The target was a RelE/StbE replicon stabilization toxin from Pseudomonadota, or possibly one domain of it. Its family supplies the toxic half of many bacterial toxin-antitoxin pairs.

The site combined the toxin's N-terminal strand with the helices that follow, a surface of exposed backbone, nonpolar side chains and lysines. The starting binder, a 94-residue miniprotein, met it with its first and third helices and a loop.

Target sequence: MTLALNFSCQAIKFIVKLPPKQYKQVVSTVFTLLKNPKPHDSKLLKGSKENNLRVDIGEYRIVYREENGEILIIVIGKRNDDHVYKITGRKK

Starting binder: SEEEDNRFIDLVNDVLLLLDEDDTEEFDRKFDELQSLYEKYIVKRYKITRNLIDFLRELAEKHAKEIKDPEKRARMERRIREFIGYLEEVRRRQ

Predicted structure:
């Protein structure tokens, strides 16, 4: 079985704008999802038709999906940004 | 194997931390181990996508701007550019 890690364009642009400490934390968390796609603190994103998951790291939230051994990073944003969260949870 | 996957993830984290440190020999040793592990085992288990390559290139370019020592910057840029080139070749063969 082959695993894949893929990023949306939004996720890439968000990570590369982060200060060094923050992008290392986010990147490290993303790669850790390859070892354990459903860590204890992951949660199913409410209302998602695509079974999207979320994890938090610091003030950031990573919304992702795992299907057939592939990890897709869908959106990364600040944890308390309701507008970004609602847009991603509605259907992207 | 799971053991090799875990070691690879650990090496990625080690290399990320070493980017900010002066110990260029330890960075080279860890990067060599990461490349070797990838070429021998990880390439069969993880699919390389265009978006992953674009991500790595953009992150490497961003980090290079943070390195003030021009000799350290050039050396790290060369290592990372060479590995990205390898990944591009792997992707073309997938």
């Amino acid at each position: 079985m082959t695993l894949a890690l893929n990023f949306s364009c939004q996720a890439i642009k968000f990570i590369v704008k982060l200060p060094p400490k923050q992008y290392k934390q986010v990147v490290s968390t993303v790669f850790t999802l390859l070892k354990n796609p459903k860590p204890h603190d992951s949660k199913l994103l409410k209302g998602s038709k695509e079974n999207n998951l979320r994890v938090d790291i610091g003030e950031y939230r990573i919304v992702y999906r795992e299907e057939n051994g592939e990890i897709l990073i869908i959106v990364i944003g600040k944890r308390n940004d309701d507008h970004v969260y609602k847009i991603t949870g509605r259907k992207k | 194997s799971e053991e090799e996957d875990n070691r690879f993830i650990d090496l990625v984290n080690d290399v990320l931390l070493l980017l900010d440190e002066d110990d260029t020999e330890e960075f080279d040793r860890k990067f060599d181990e990461l490349q070797s592990l990838y070429e021998k085992y990880i390439v069969k288990r993880y699919k390389i996508t265009r978006n992953l390559i674009d991500f790595l290139r953009e992150l490497a370019e961003k980090h290079a701007k943070e390195i003030k020592d021009p000799e350290k910057r050039a050396r790290m840029e060369r290592r990372i550019r060479e590995f990205i080139g390898y990944l591009e070749e792997v992707r073309r063969r997938q």

Every structure and outcome here was computed, and nothing was measured. A script chose the swaps, all in the binder, and applied each set to the best design so far, called the parent.

## Step 1: R45H, L52E, E66L

With R45H, L52E and E66L, predicted affinity fell far below the parent's, and no reliable pose emerged. Binder R45 had hydrogen-bonded to target L3, backbone to backbone, while L52 grazed target L5 and F7, and E66 grazed target P20. Putting a charge beside that nonpolar strand was a plausible cost, though the swaps were not separated.

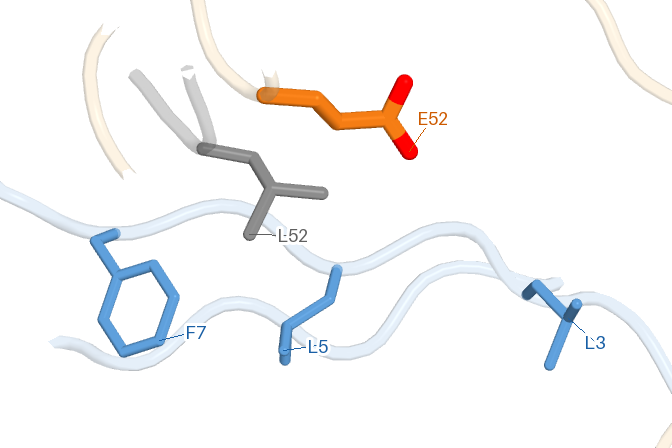
L52E near target L3, L5 and F7, with the old side chain gray, the new one orange and target residues blue. In every panel, a dashed line is a polar contact in that particular model; the description keeps to bonds found in a majority of the models.

## Step 2: I9E, N13D, D20P, L52I

For I9E, N13D, D20P and L52I, modelled binding was lower, with the placement uncertain. Binder I9 had rested on target F31 and K35, N13 had hydrogen-bonded to target S28, and D20 had formed a salt bridge with target K24. Proline cannot make that bridge, and glutamate is a poor partner for an aromatic face, so either could have hurt.

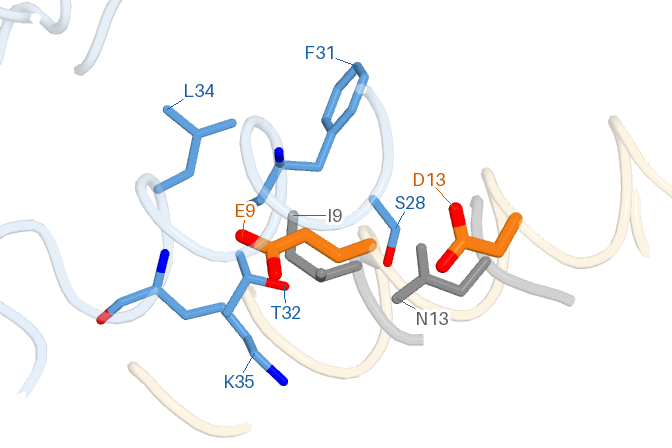
I9E and N13D laid onto the parent's pose, near target S28, F31 and K35.

## Step 3: F55Y

With F55Y in place, the binder was predicted to underperform the parent and lacked a dependable pose. F55, on the third helix, had nestled among target F7, I12, I15 and V27. Tyrosine adds only a hydroxyl, which probably found neither room nor a hydrogen-bond partner in this greasy pocket.

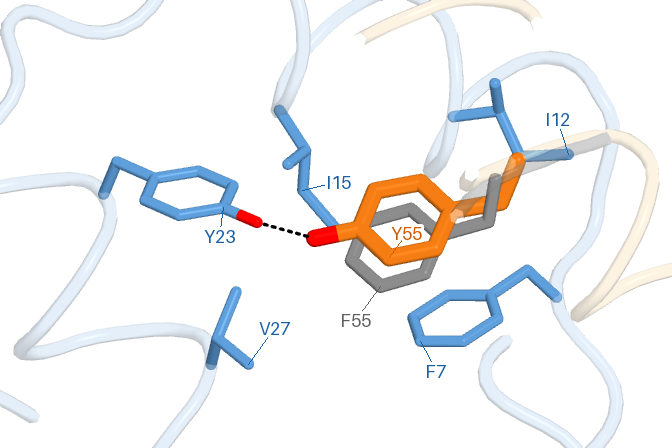
F55Y among target F7, I12, I15 and V27.

## Step 4: D10N, L16K, F55Y

After D10N, L16K and F55Y, computed affinity dropped sharply, again without a trustworthy pose. Binder D10 had made no steady contact, but L16 had leaned on target V27. The loss exceeded that of F55Y alone, perhaps because lysine brought charge onto a nonpolar patch.

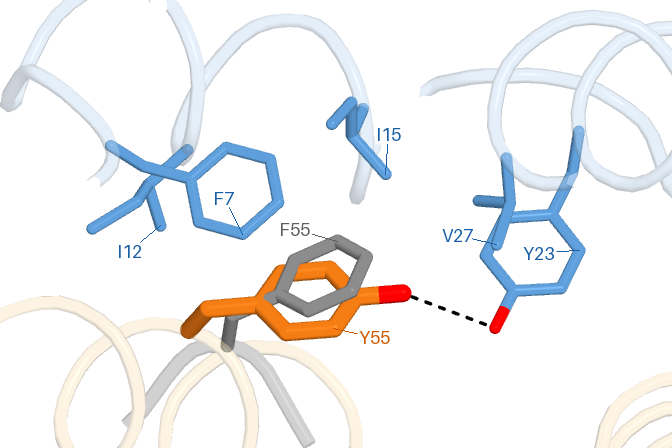
F55Y beside target F7, I15, Y23 and V27.

## Step 5: E66I

For E66I, predicted binding held steady. Isoleucine only brushed target P20, as glutamate had. Binder N51 and E58 picked up some packing elsewhere, to no evident benefit.

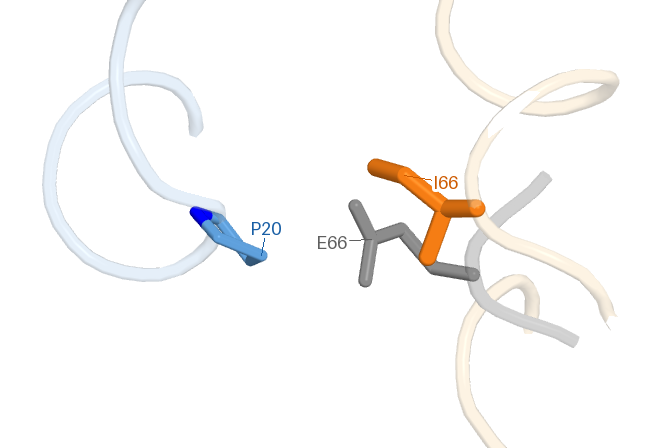
E66I beside target P20.

## Step 6: E66D

With E66D, the binder was expected to roughly match the parent. The shorter acid also just skimmed target P20. This position seemed too peripheral for charge or greasiness to matter much.

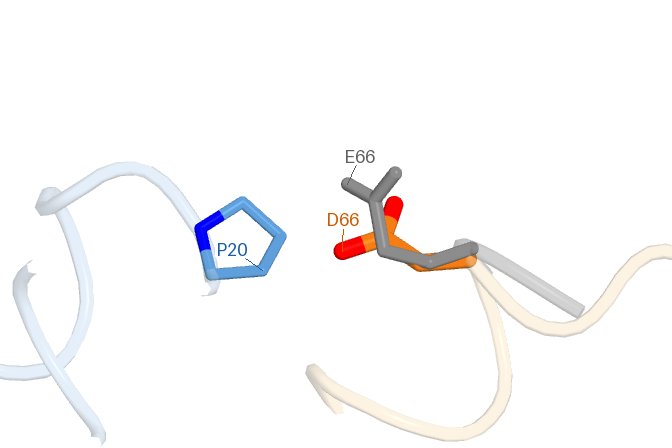
E66D next to target P20.

## Step 7: D10Q, R45W, K47V, N51F

Under D10Q, R45W, K47V and N51F, predicted affinity diminished greatly, and the pose was unresolved. Binder R45 and K47 had paired with the backbone of target L3, and N51 had hydrogen-bonded to target N6 and the backbone of F7. Phenylalanine cannot supply those side-chain bonds, and the loop swaps may have disturbed the pairing.

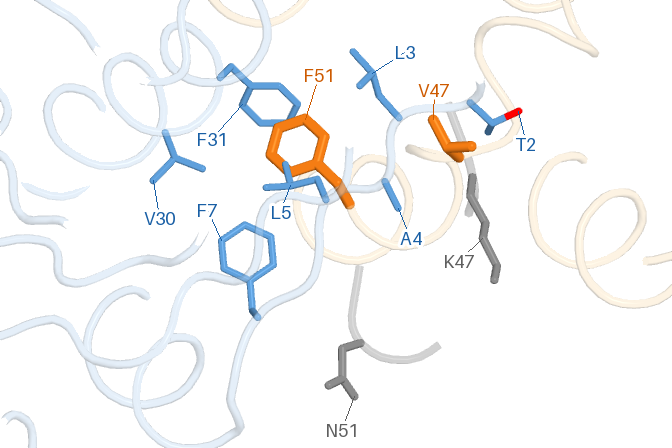
N51F and K47V laid onto the parent's pose, near target L3, A4, L5 and F7.

## Step 8: L16A, N51Q, F55N

For L16A, N51Q and F55N, modelled binding was much lower, with no convincing placement. Binder L16 and F55 had both covered target V27. Shrinking one and making the other small and polar probably stripped away key packing, obscuring any effect of N51Q.

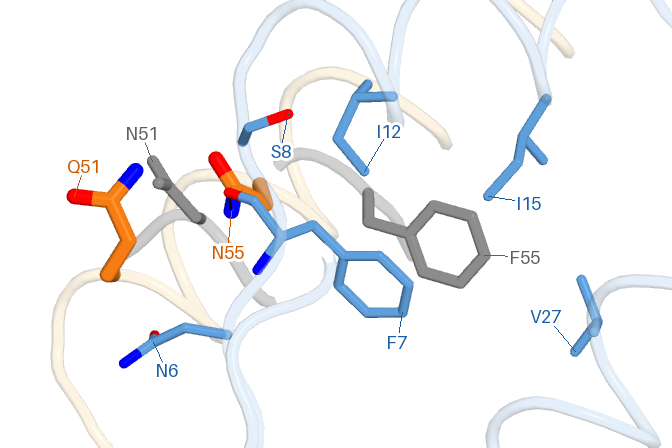
F55N and N51Q near target N6, F7, I12 and V27.

## Step 9: H63R

With H63R, the binder was predicted to outperform the parent, and it became the new parent. Histidine had hydrogen-bonded to target Y23. Arginine kept that bond and also lay against the tyrosine, while binder L17 gained packing on target K24. The longer side chain's reach may have outweighed both its nearness to the like-charged K24 and some contacts lost by binder K47 and K62.

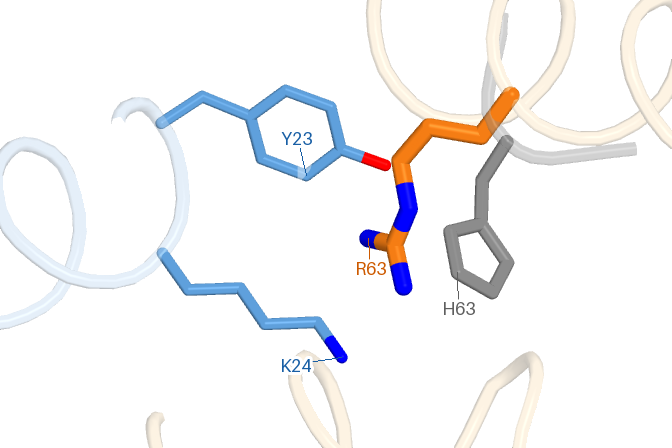
H63R beside target Y23 and K24.

## Step 10: L16K, L17R, E21D

With L16K, L17R and E21D, computed affinity fell steeply and no firm pose remained. In this parent, binder L16 touched target F31, L17 lay on target K24, and E21 grazed that lysine. Adding positive charges near K24, at the expense of nonpolar contact, was a likely cause.

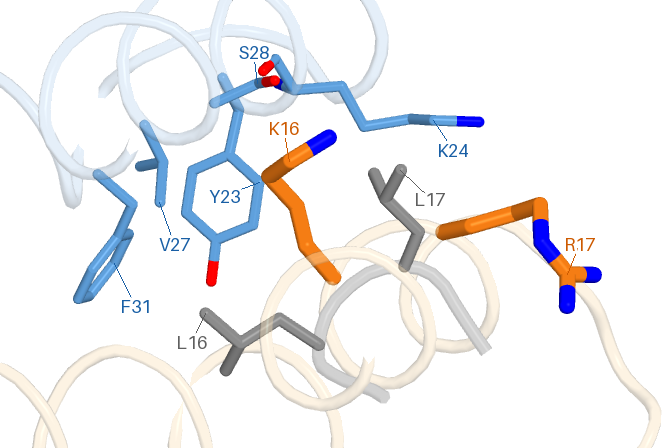
L16K and L17R near target K24, V27 and F31.

## Step 11: L52A

For L52A, predicted binding was lower. Leucine had reached target F31, whereas alanine scarcely touched target L5. The small side chain probably left a gap, for which binder K47's regained contact with target A4 did not compensate.

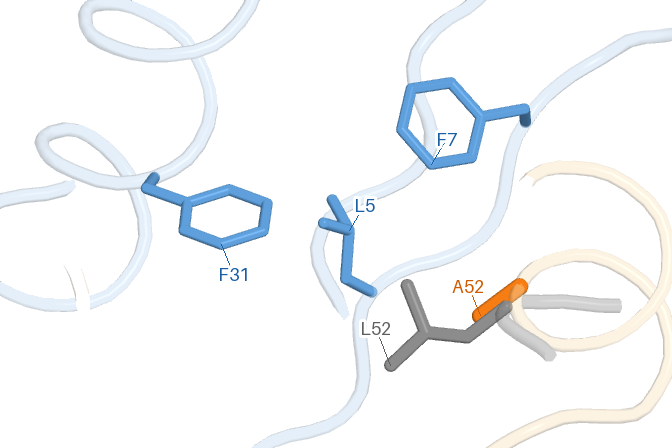
L52A near target L5, F7 and F31.

## Step 12: L16R

With L16R, the binder was predicted to fall far short of the parent, and its position became uncertain. Leucine had been against target F31. This lone swap suggested that the nonpolar patch tolerates positive charge poorly, consistent with both steps containing L16K.

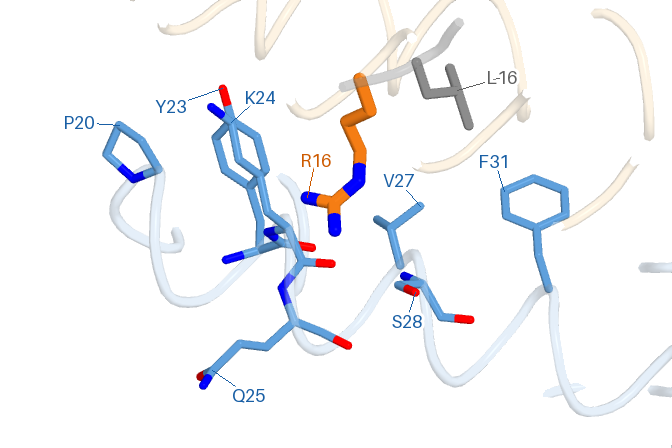
L16R laid onto the parent's pose, near target Y23, K24, V27 and F31.

## Step 13: L17N, N51Q, K62Y

After L17N, N51Q and K62Y, predicted affinity improved, and all three were carried forward. Binder N17 made less contact with target K24 than leucine had. Q51 lay against target N6 and F7 but lost the hydrogen bond to F7's backbone, and Y62 traded a bond to target V16's backbone for packing across V16 and K17. Broader packing may have helped, but no single swap could be credited.

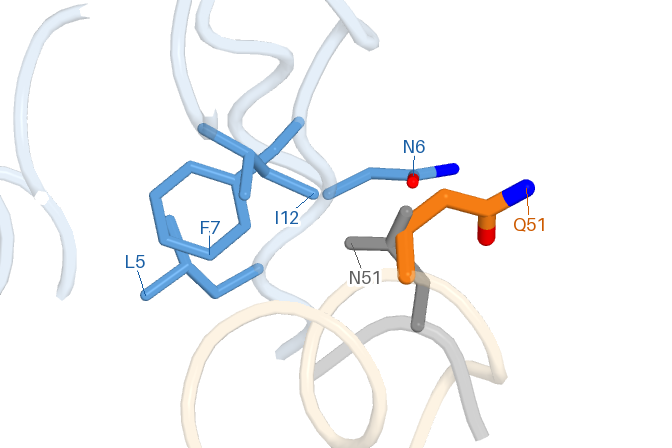
N51Q beside target L5, N6 and F7.

## Step 14: E2Q, R45M, T49N, Y62M

For E2Q, R45M, T49N and Y62M, modelled binding was far lower, without a credible pose. Binder E2 had no steady contact, but R45 and T49 had bonded to the target strand's backbone at L3 and L5, and Y62 had covered target V16 and K17. A disturbed loop was one possible explanation.

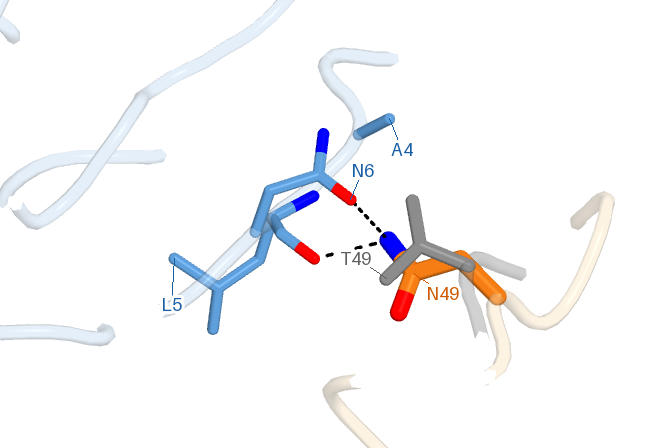
T49N beside target A4, L5 and N6.

## Step 15: N6D, Y62K, I67M

With N6D, Y62K and I67M, the binder was expected to beat the parent, and it took over that role. Binder D6 turned a hydrogen bond with target K35 into a salt bridge, a plausible source of the gain. The restored K62 again bonded to target V16's backbone, so tyrosine was evidently dispensable there. M67 made no lasting contact.

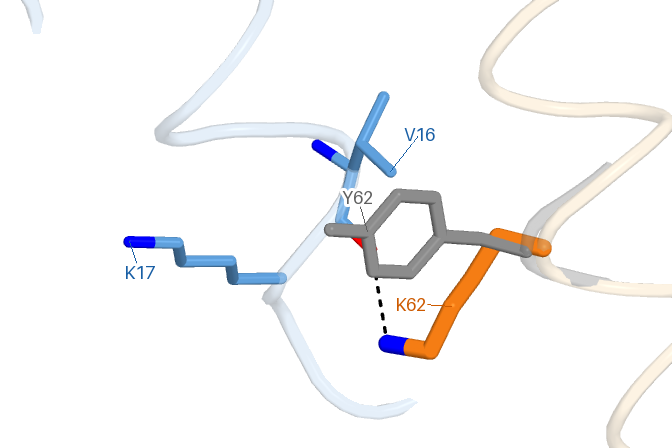
Y62K beside target V16 and K17.

## Step 16: L16F, Q35V, Y86F, R91H

With L16F, Q35V, Y86F and R91H, computed affinity rose, and this set was kept too. Only binder position 16 steadily touched the target, shifting from K24 and V27 to Y23 and V27. A larger nonpolar side chain may suit that patch, though the other swaps could have acted through the fold. Meanwhile, the salt bridge to target K35 passed from binder D6 to D10.

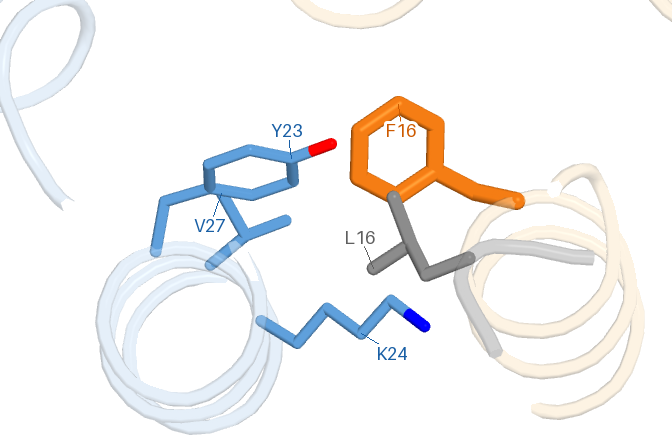
L16F beside target Y23, K24 and V27.

## Step 17: D10S, E21H, L52V, R63K

For D10S, E21H, L52V and R63K, predicted binding was much lower. Binder S10 kept only a hydrogen bond to target K35, and H21 lost the salt bridge to target K24. V52 touched target L5 instead of F7 and F31, while K63 added target Y23 to arginine's contact with P20. Weaker charge pairing and thinner packing at 52 probably both contributed.

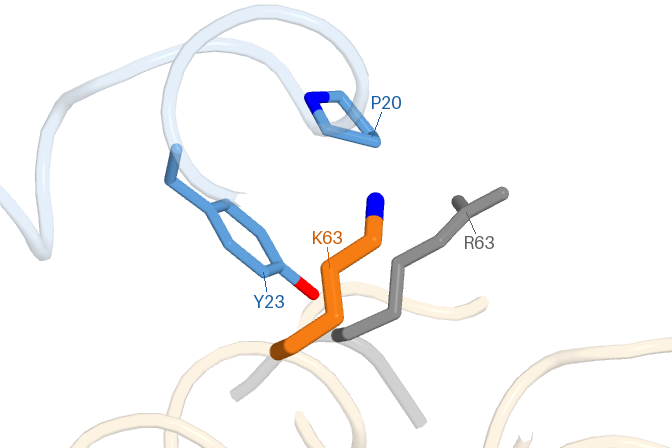
R63K beside target P20 and Y23.

## Step 18: V12Y

With V12Y, the binder was predicted to trail the parent. Tyrosine still sat on target F31, as valine had, but binder Y46 left target L34 and K35 for L3, and Q51 lost its packing on target N6. The bulky ring may have nudged its neighbors out of place.

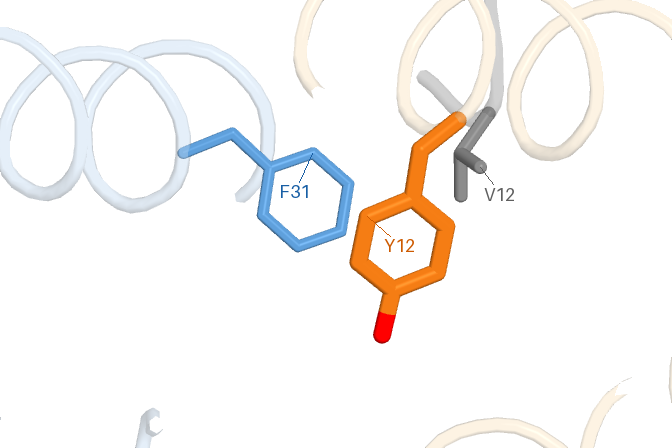
V12Y against target F31.

## Step 19: D20T, E58L, R63L

After D20T, E58L and R63L, modelled affinity declined sharply. Binder T20 reduced the salt bridge with target K24 to a hydrogen bond. L58 stayed on target V16, and L63 touched target P20 and Y23. Elsewhere, binder N17 lost a bond to target S28, and R45 its pairing with target L3. The greasier side chains apparently could not offset these polar losses.

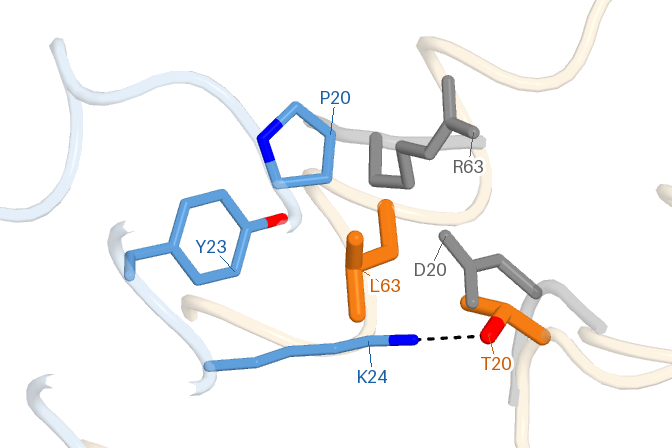
R63L and D20T near target P20, Y23 and K24.

## The best design and its lessons

The design from step 16 was best overall, with a confidently modelled interface and far better predicted binding than the start. It carried N6D, L16F, L17N, Q35V, N51Q, H63R, I67M, Y86F and R91H.

Final binder: SEEEDDRFIDLVNDVFNLLDEDDTEEFDRKFDELVSLYEKYIVKRYKITRQLIDFLRELAEKRAKEMKDPEKRARMERRIREFIGFLEEVHRRQ

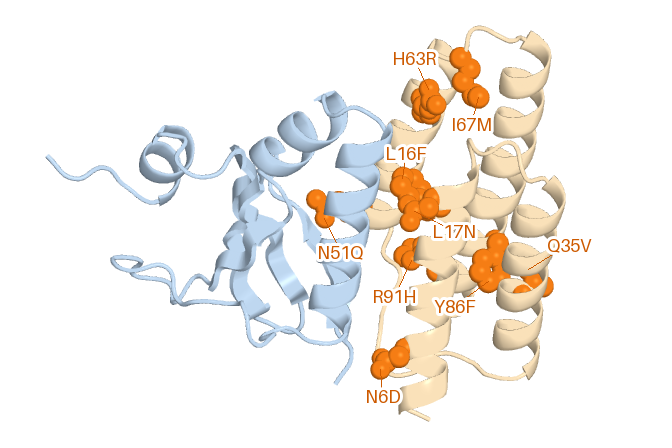
The final complex, with the target pale blue, the binder pale orange and side chains changed from the start as orange spheres.

The predictions favored a closely fitted nonpolar center. That meant binder F55 in the pocket of target F7, I12, I15 and V27, F16 on target Y23 and V27, and L52 on target F7 and F31. Binder I9 and a compact V12 also covered target F31, while L59 lay on target I15, V16 and Y23.

Around that center, they favored acids facing the target's lysines: binder D10 at K35, and D20 and E21 at K24, though this evidence came from combined swaps. Binder N13 and N17 bonded to target S28, Q51 to the backbone of target F7, and the loop at 45 and 47 paired with target L3. Arginine beat histidine at binder position 63, while 66 was tolerant.

The clearest things to avoid, by these predictions, were a positive charge at binder position 16, an added hydroxyl at 55, a tiny side chain at 52 and a bulky ring at 12.